# Designing an antibody Fv against a Pseudomonas DUF7716 protein

The most distinctive residue at this site is a phenylalanine in an acidic loop near the target's C terminus, offering a hydrophobic ring among carboxylates. The target is a DUF7716 domain-containing protein from Pseudomonas, and the binder is an antibody Fv. None of these designs has been made or tested, so both structures and binding effects are predictions.

Target sequence: MLMSKINTKESTTIASVIEAVQSGSVNIDDLCVYAEEDVDDISLELICYLDEYPTVSGDIEVFSDFVVSNNLELVYYGQQFKDVVINVLSQKKSASLEEVLSALNYYLENDDFLEVN

Starting Fv: VH: EVQLQESGPSLVKPSQTLSLTCSVTGDSVTARDWSWIRKFPGNKLEYMGYIRGTGGTRYHPSLKSRISITRDTSKNQYYLQLNSVTTEDTATYYCARDSLQYWGQGTSVTVSS VL: DIVLTQSPATLSVTPGDSVSLSCRASQSVQVFLHWYQQKSHESPRLLIKYASELESGIPSRFSGSGSGTDFTLSINSVETEDFGMYFCQQSLKHPRTFGGGTKLEIK

Numbering runs sequentially along each chain, without an antibody scheme. Binder residues carry VH or VL, and the others belong to the target. The template is the best design so far.

At the start, VL Phe32 and VL Leu92 lie against that phenylalanine, Phe113, and VL Phe32 also covers the helix at Asp83, Ile86 and Asn87. VH Arg52 pairs with Asp111, while CDR-H1 reaches Tyr53, Pro54 and Glu61.

## 1. VL Q30L and VL L92N

If VL Q30L and VL L92N are introduced, binding is predicted to improve. In CDR-L1, VL Gln30 hydrogen-bonds to Asn87 and rests on Ser90, whereas leucine gives up the bond and lies along Ser90 and Gln91. In CDR-L3, VL position 92 trades its Phe113 contact for a hydrogen bond to Asn87, which therefore keeps a polar partner.

Elsewhere, VH Arg58 gains a salt bridge to Asp111, VH Arg97 loses one to Asp30, and VL Tyr50 leaves Lys82. Both changes enter the template.

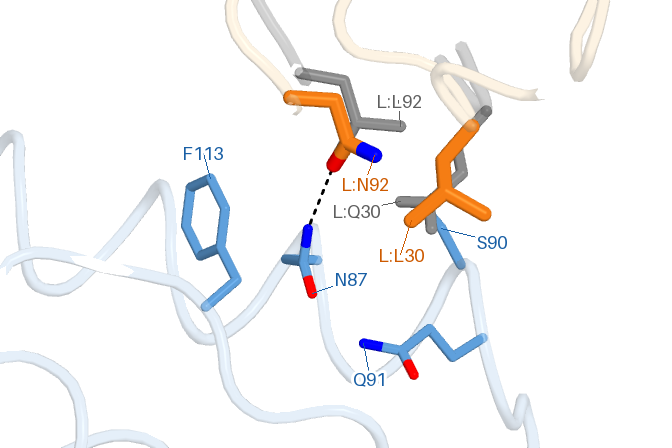
VL Q30L and VL L92N, with old side chains gray, new ones orange, and target Asn87, Ser90, Gln91 and Phe113 blue. These views use one predicted model apiece and draw its polar contacts as dashes; the description keeps to bonds found in a majority of the models.

## 2. VH R52K

Upon VH R52K, the complex is predicted to form about as readily. Lysine at this CDR-H2 position sits against Asp111 and forms a salt bridge, just as arginine does. The positive charge seems to matter more than the group carrying it. The template keeps arginine.

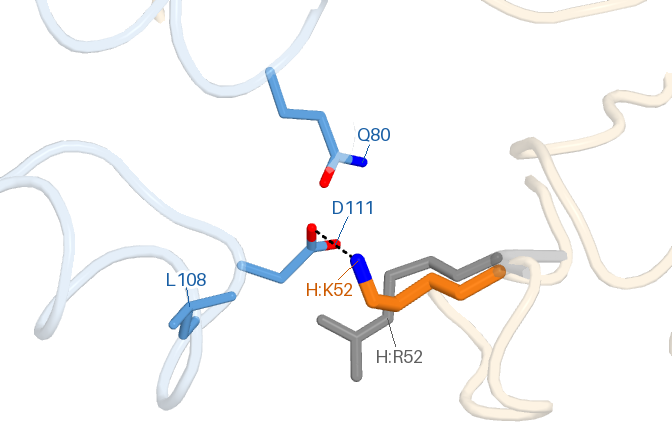
VH R52K beside target Gln80, Leu108 and Asp111.

## 3. VH T30S

The VH T30S variant is expected to engage the target about as strongly as the template. Serine in CDR-H1 keeps the backbone hydrogen bond to Tyr77 but loses threonine's bond to Glu61. That bond apparently adds little, perhaps because water can replace it. Threonine stays.

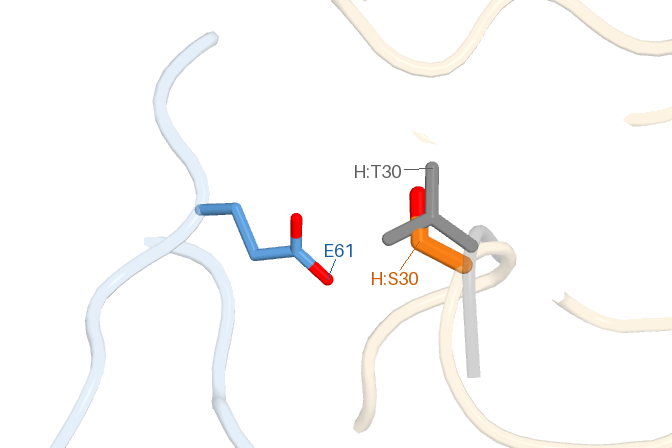
VH T30S beside target Glu61.

## 4. VH G56V

Under VH G56V, the modelled interface becomes neither stronger nor weaker. Neither glycine nor valine at this CDR-H2 position makes a lasting contact with the target, so the added bulk probably has little to act on. The change is not kept.

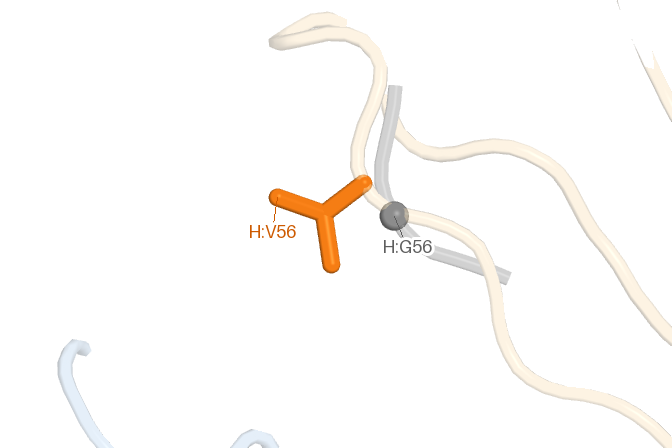
VH G56V, with no target residue near enough to show.

## 5. VH D27S, VH R32K and VH R58N

Given VH D27S, VH R32K and VH R58N, the model expects diminished binding. VH Asp27 only grazes Pro54, and serine has no stable contact. VH Lys32 stays against Tyr53 but replaces arginine's salt bridge to Asp30 with a hydrogen bond to Gln79. In CDR-H2, VH Arg58 pairs with Asp111 and bonds to the backbone of Asn110 and Asp111, while the shorter asparagine hardly reaches Asp111.

Losing charge pairs on an acidic surface is a plausible cause, though no change is isolated. The template stands.

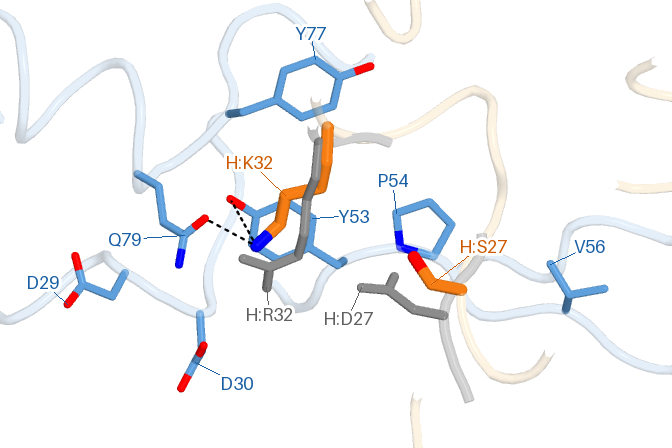
VH R32K and VH D27S with target Asp30, Tyr53, Pro54 and Gln79.

## 6. VL F32N and VL H94N

If VL F32N and VL H94N are introduced, predicted binding weakens sharply. In the template, VL Phe32 spans Asp83, Ile86, Asn87 and Phe113, and VL His94 in CDR-L3 bonds to the Asp111 backbone. The variant cannot be placed reliably, so its contacts are unknown. A small amide would cover that patch poorly, but either change could contribute. Neither is kept.

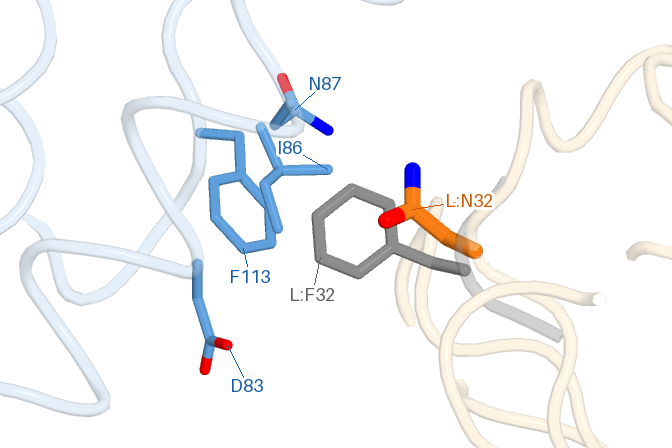
VL F32N with target Asp83, Ile86, Asn87 and Phe113.

## 7. VL F32I

The VL F32I variant is predicted to engage the target far less strongly than the template. Isoleucine loses Asp83 and Phe113 and merely brushes Ile86, Asn87 and Ser90. Hydrophobicity alone is evidently insufficient, and a side chain branched at its beta carbon may have the wrong shape to span this patch.

VL Asn92 also loses its bond to Asn87, VH Tyr50 and VH Arg58 lose links to Asp111, and VH Asp98 comes near the like-charged Asp83. New contacts from VH Arg32 to the Asp29 backbone and VH Arg52 to Tyr107 do not compensate. Phenylalanine stays.

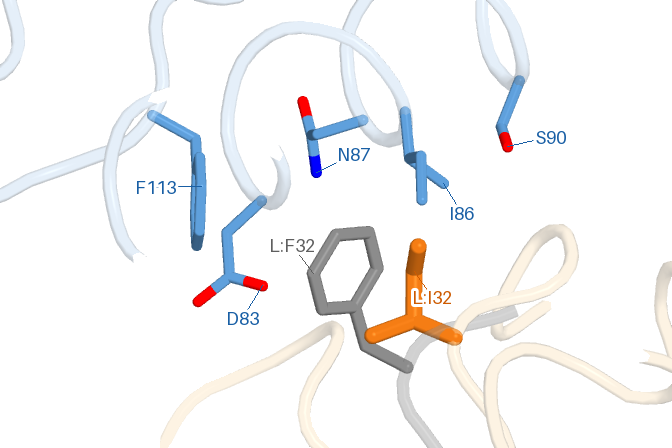
VL F32I with target Asp83, Ile86, Asn87, Ser90 and Phe113.

## 8. VL N92L

Upon VL N92L, the complex is predicted to form less readily. Restoring leucine recovers the Phe113 contact but removes the hydrogen bond to Asn87, and VH Tyr50 loses its bond to Asp111.

This reversal isolates half of variant 1. With VL Leu30 present, asparagine is the better residue here, probably because Asn87 needs a polar partner. The template keeps it.

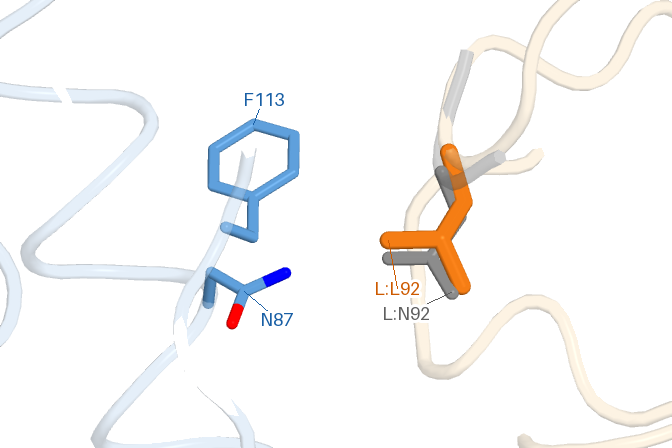
VL N92L with target Asn87 and Phe113.

## 9. VH R52H, VL L30N and VL F32Y

Under VH R52H, VL L30N and VL F32Y, the computed interface becomes much weaker, and no dependable binding arrangement emerges.

Histidine, shorter and mostly neutral, is unlikely to preserve the salt bridge from VH Arg52 to Asp111. Asparagine offers less nonpolar surface to Ser90 and Gln91, and tyrosine adds a hydroxyl to a ring lying against the helix and Phe113. Without a pose, these remain chemical guesses. All three are dropped.

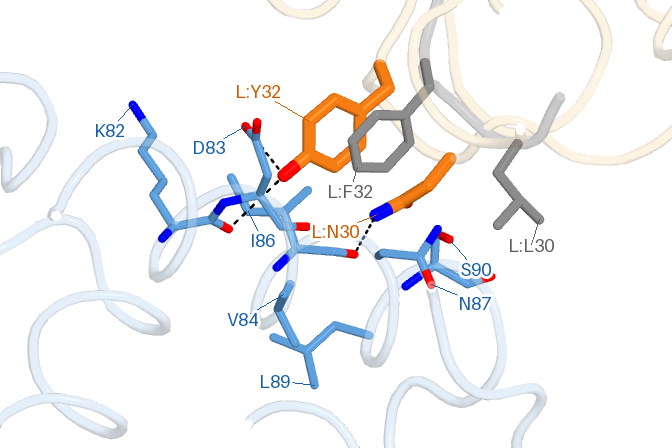
VL F32Y and VL L30N with target Asp83, Ile86, Asn87 and Ser90.

## 10. VH D33F

Given VH D33F, the model expects improved binding. VH Asp33 in CDR-H1 holds a negative charge close to Asp111. Phenylalanine removes that charge and settles against Tyr77, Gln80 and Asp111, so the benefit probably combines relieved repulsion with better surface coverage.

VL Tyr50 gains a hydrogen bond to Gln79. VH Arg58 loses its salt bridge and backbone bond to Asp111, suggesting that these are expendable in this setting. VH Phe33 joins the template.

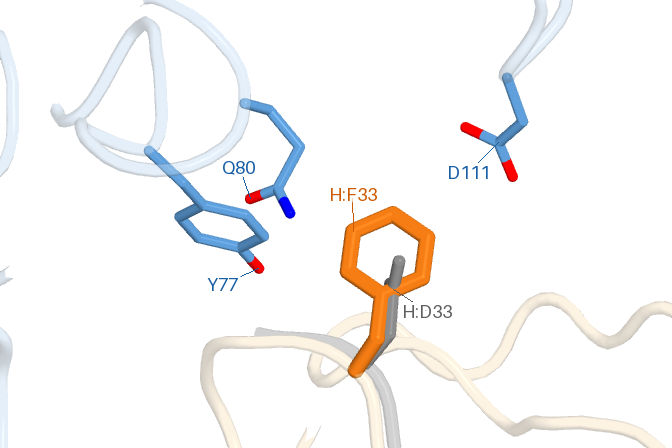
VH D33F with target Tyr77, Gln80 and Asp111.

## 11. VH G56V, VH S99R and VH Q101E

If VH G56V, VH S99R and VH Q101E are introduced, binding is predicted to improve. In CDR-H3, VH Ser99 only skims Gln79. Arginine lies along it, bonds to its backbone and forms salt bridges with Asp29 and Asp83. VH Glu101 hydrogen-bonds to Gln79, where glutamine has no lasting contact. VH Asp98 also closes onto Gln79, while VL Tyr50 loses its bond there.

VH Val56 just grazes Asp111 and made no clear difference alone in variant 4, so the CDR-H3 pair is the likelier source of the gain. All three are carried forward.

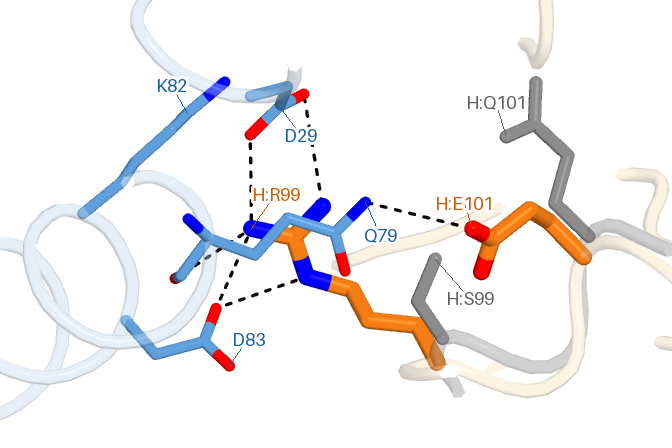
VH S99R and VH Q101E with target Asp29, Gln79, Lys82 and Asp83.

## 12. VH G26Q, VL L30E and VL F32L

Upon VH G26Q, VL L30E and VL F32L, the complex is expected to form about as readily. VH position 26 goes from brushing Thr55 and Val56 to a backbone-to-backbone hydrogen bond with Val56. VL Glu30 keeps the Gln91 contact and now hydrogen-bonds to Ser90. VL Leu32 retains Asn87 and Phe113 but gives up Asp83 and Ile86. Nearby, VL Val31 meets Ser90 and VL Tyr50 meets Lys82, although VL Lys49 approaches that same positive charge.

Unlike isoleucine, leucine still reaches Phe113, which may explain why it is tolerated. The other changes could also be offsetting a loss. The template is unchanged.

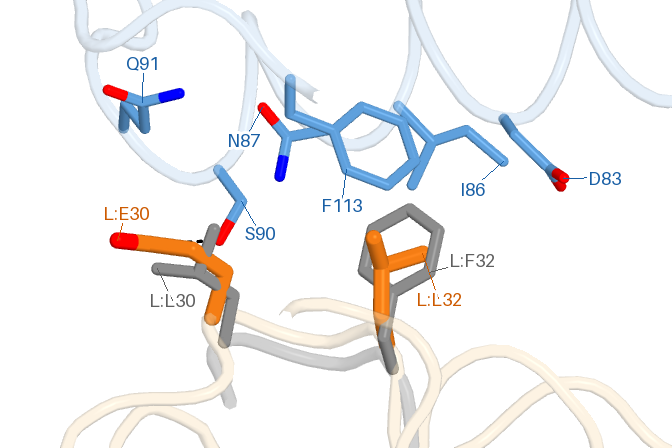
VL F32L and VL L30E with target Ile86, Asn87, Ser90, Gln91 and Phe113.

## 13. VH R58E and VL L30V

The variant with VH R58E and VL L30V is predicted to engage the target far less strongly than the template. VH Arg58 bonds to the Asn110 backbone, whereas glutamate loses this and puts a negative charge near Asp111. VL Val30 keeps Ser90 but falls short of Gln91.

In CDR-H1, VH Ala31 leaves Pro54 and VH Phe33 leaves Tyr77, while VH Thr30 gains a backbone bond to Tyr77. Repulsion from the acidic loop is a likely contributor, but the valine may share the blame. Neither is kept.

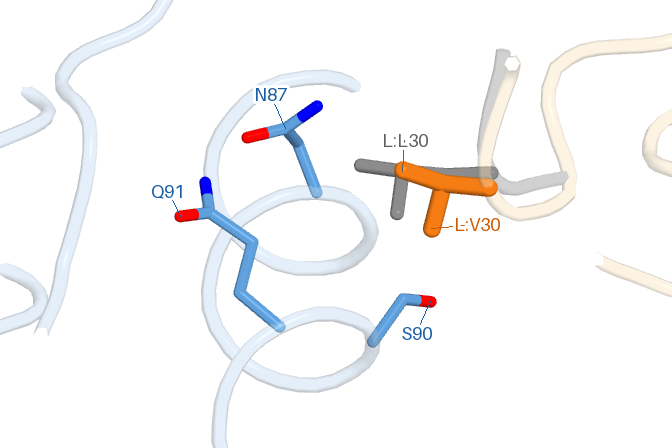
VL L30V with target Asn87, Ser90 and Gln91.

## 14. VH D27T, VH D98I and VL V31P

Under VH D27T, VH D98I and VL V31P, the modelled interface becomes much weaker, with no trustworthy placement of the Fv. In the template, VH Asp98 rests against Gln79. VH Asp27 only skirts Pro54 through Val56, and VL Val31 lightly meets Ile86 and Ser90.

These modest contacts do not explain so large an effect. Proline might distort CDR-L1 next to VL Phe32, or isoleucine might disturb CDR-H3. The template stands.

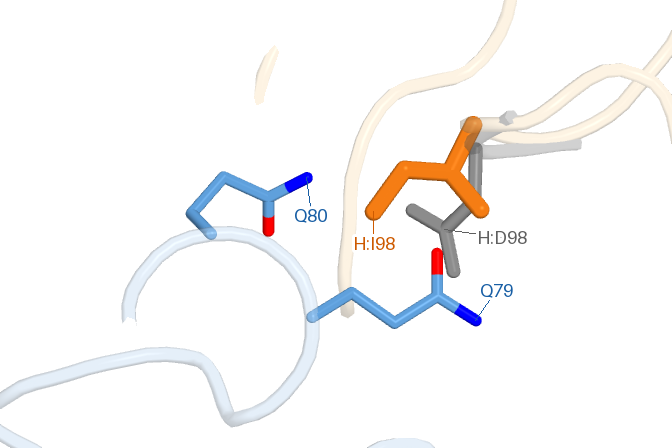
VH D98I, overlaid on the earlier design's pose, with target Gln79 and Gln80.

## 15. VH R32M, VH F33Y and VL F32K

Given VH R32M, VH F33Y and VL F32K, the model expects greatly diminished binding and finds no reliable pose. Methionine replaces the arginine lying on Tyr53, and tyrosine adds a hydroxyl to the ring against Tyr77, Gln80 and Asp111. Lysine brings a charge to the position covering Ile86 and Phe113.

Burying that charge could be costly, although the three effects cannot be separated. None is kept.

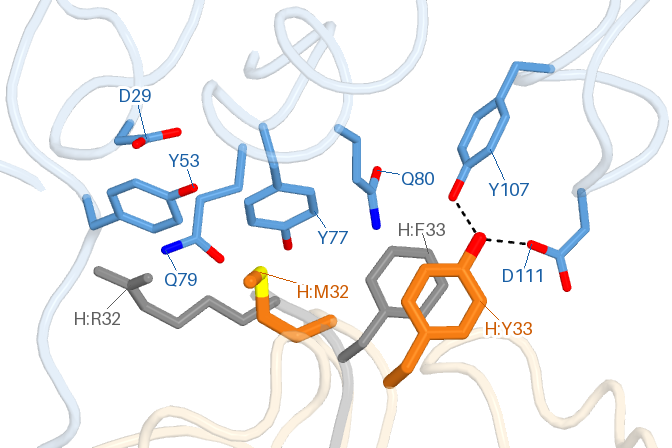
VH F33Y and VH R32M with target Tyr53, Tyr77, Gln80 and Asp111.

## 16. VH T30S and VH G53P

If VH T30S and VH G53P are introduced, binding is predicted to weaken. VH Ser30 keeps the hydrogen bond to Glu61 but loses threonine's close fit against it. In CDR-H2, VH Pro53 presses on Tyr77, which glycine scarcely reaches. Meanwhile VH Ala31 and VH Phe33 both lose Tyr77, and VH Phe33 loses Asp111 as VH Arg58 regains its salt bridge there.

Serine alone was tolerated in an earlier template, so proline displacing its neighbours is the likelier cause. Both changes are dropped.

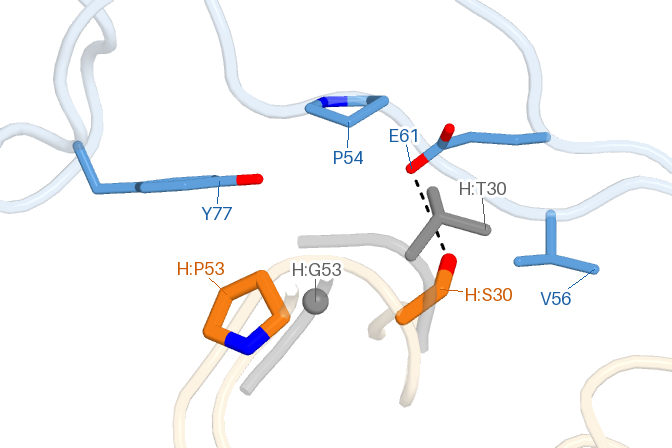
VH T30S and VH G53P with target Pro54, Val56, Glu61 and Tyr77.

## The resulting design

The best design is variant 11, which is predicted to bind far better than the start. It carries VH D33F, G56V, S99R and Q101E, together with VL Q30L and L92N.

Final Fv: VH: EVQLQESGPSLVKPSQTLSLTCSVTGDSVTARFWSWIRKFPGNKLEYMGYIRGTGVTRYHPSLKSRISITRDTSKNQYYLQLNSVTTEDTATYYCARDRLEYWGQGTSVTVSS VL: DIVLTQSPATLSVTPGDSVSLSCRASQSVLVFLHWYQQKSHESPRLLIKYASELESGIPSRFSGSGSGTDFTLSINSVETEDFGMYFCQQSNKHPRTFGGGTKLEIK

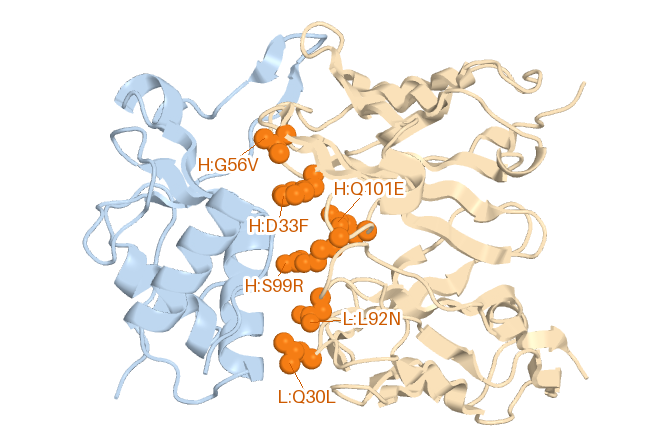
The final complex, with the target pale blue, the binder pale orange and side chains that differ from the start as orange spheres.

## What this target wants

The predictions favor phenylalanine at VL 32, spanning the helix and Phe113, and at VH 33, against Tyr77, Gln80 and Asp111. Shape appears to matter at VL 32, where isoleucine fares badly and leucine is tolerated alongside other changes.

Around these rings, they favor positive side chains facing the target's acids. Arginine or lysine serves at VH 52 opposite Asp111. VH Arg99, reaching Asp29 and Asp83, is favored in combination with VH Glu101, which bonds to Gln79. Along the helix, the preferred pairing is VL Asn92 for Asn87 with VL Leu30 over Ser90 and Gln91. VH 30 accepts threonine or serine, and VH 56 glycine or valine.

The predictions argue against acidic residues near Asp111, at VH 33 and probably VH 58. With less certainty, since these came in combinations, they also discourage polar or charged replacements at VL 32 and proline at VH 53 or VL 31.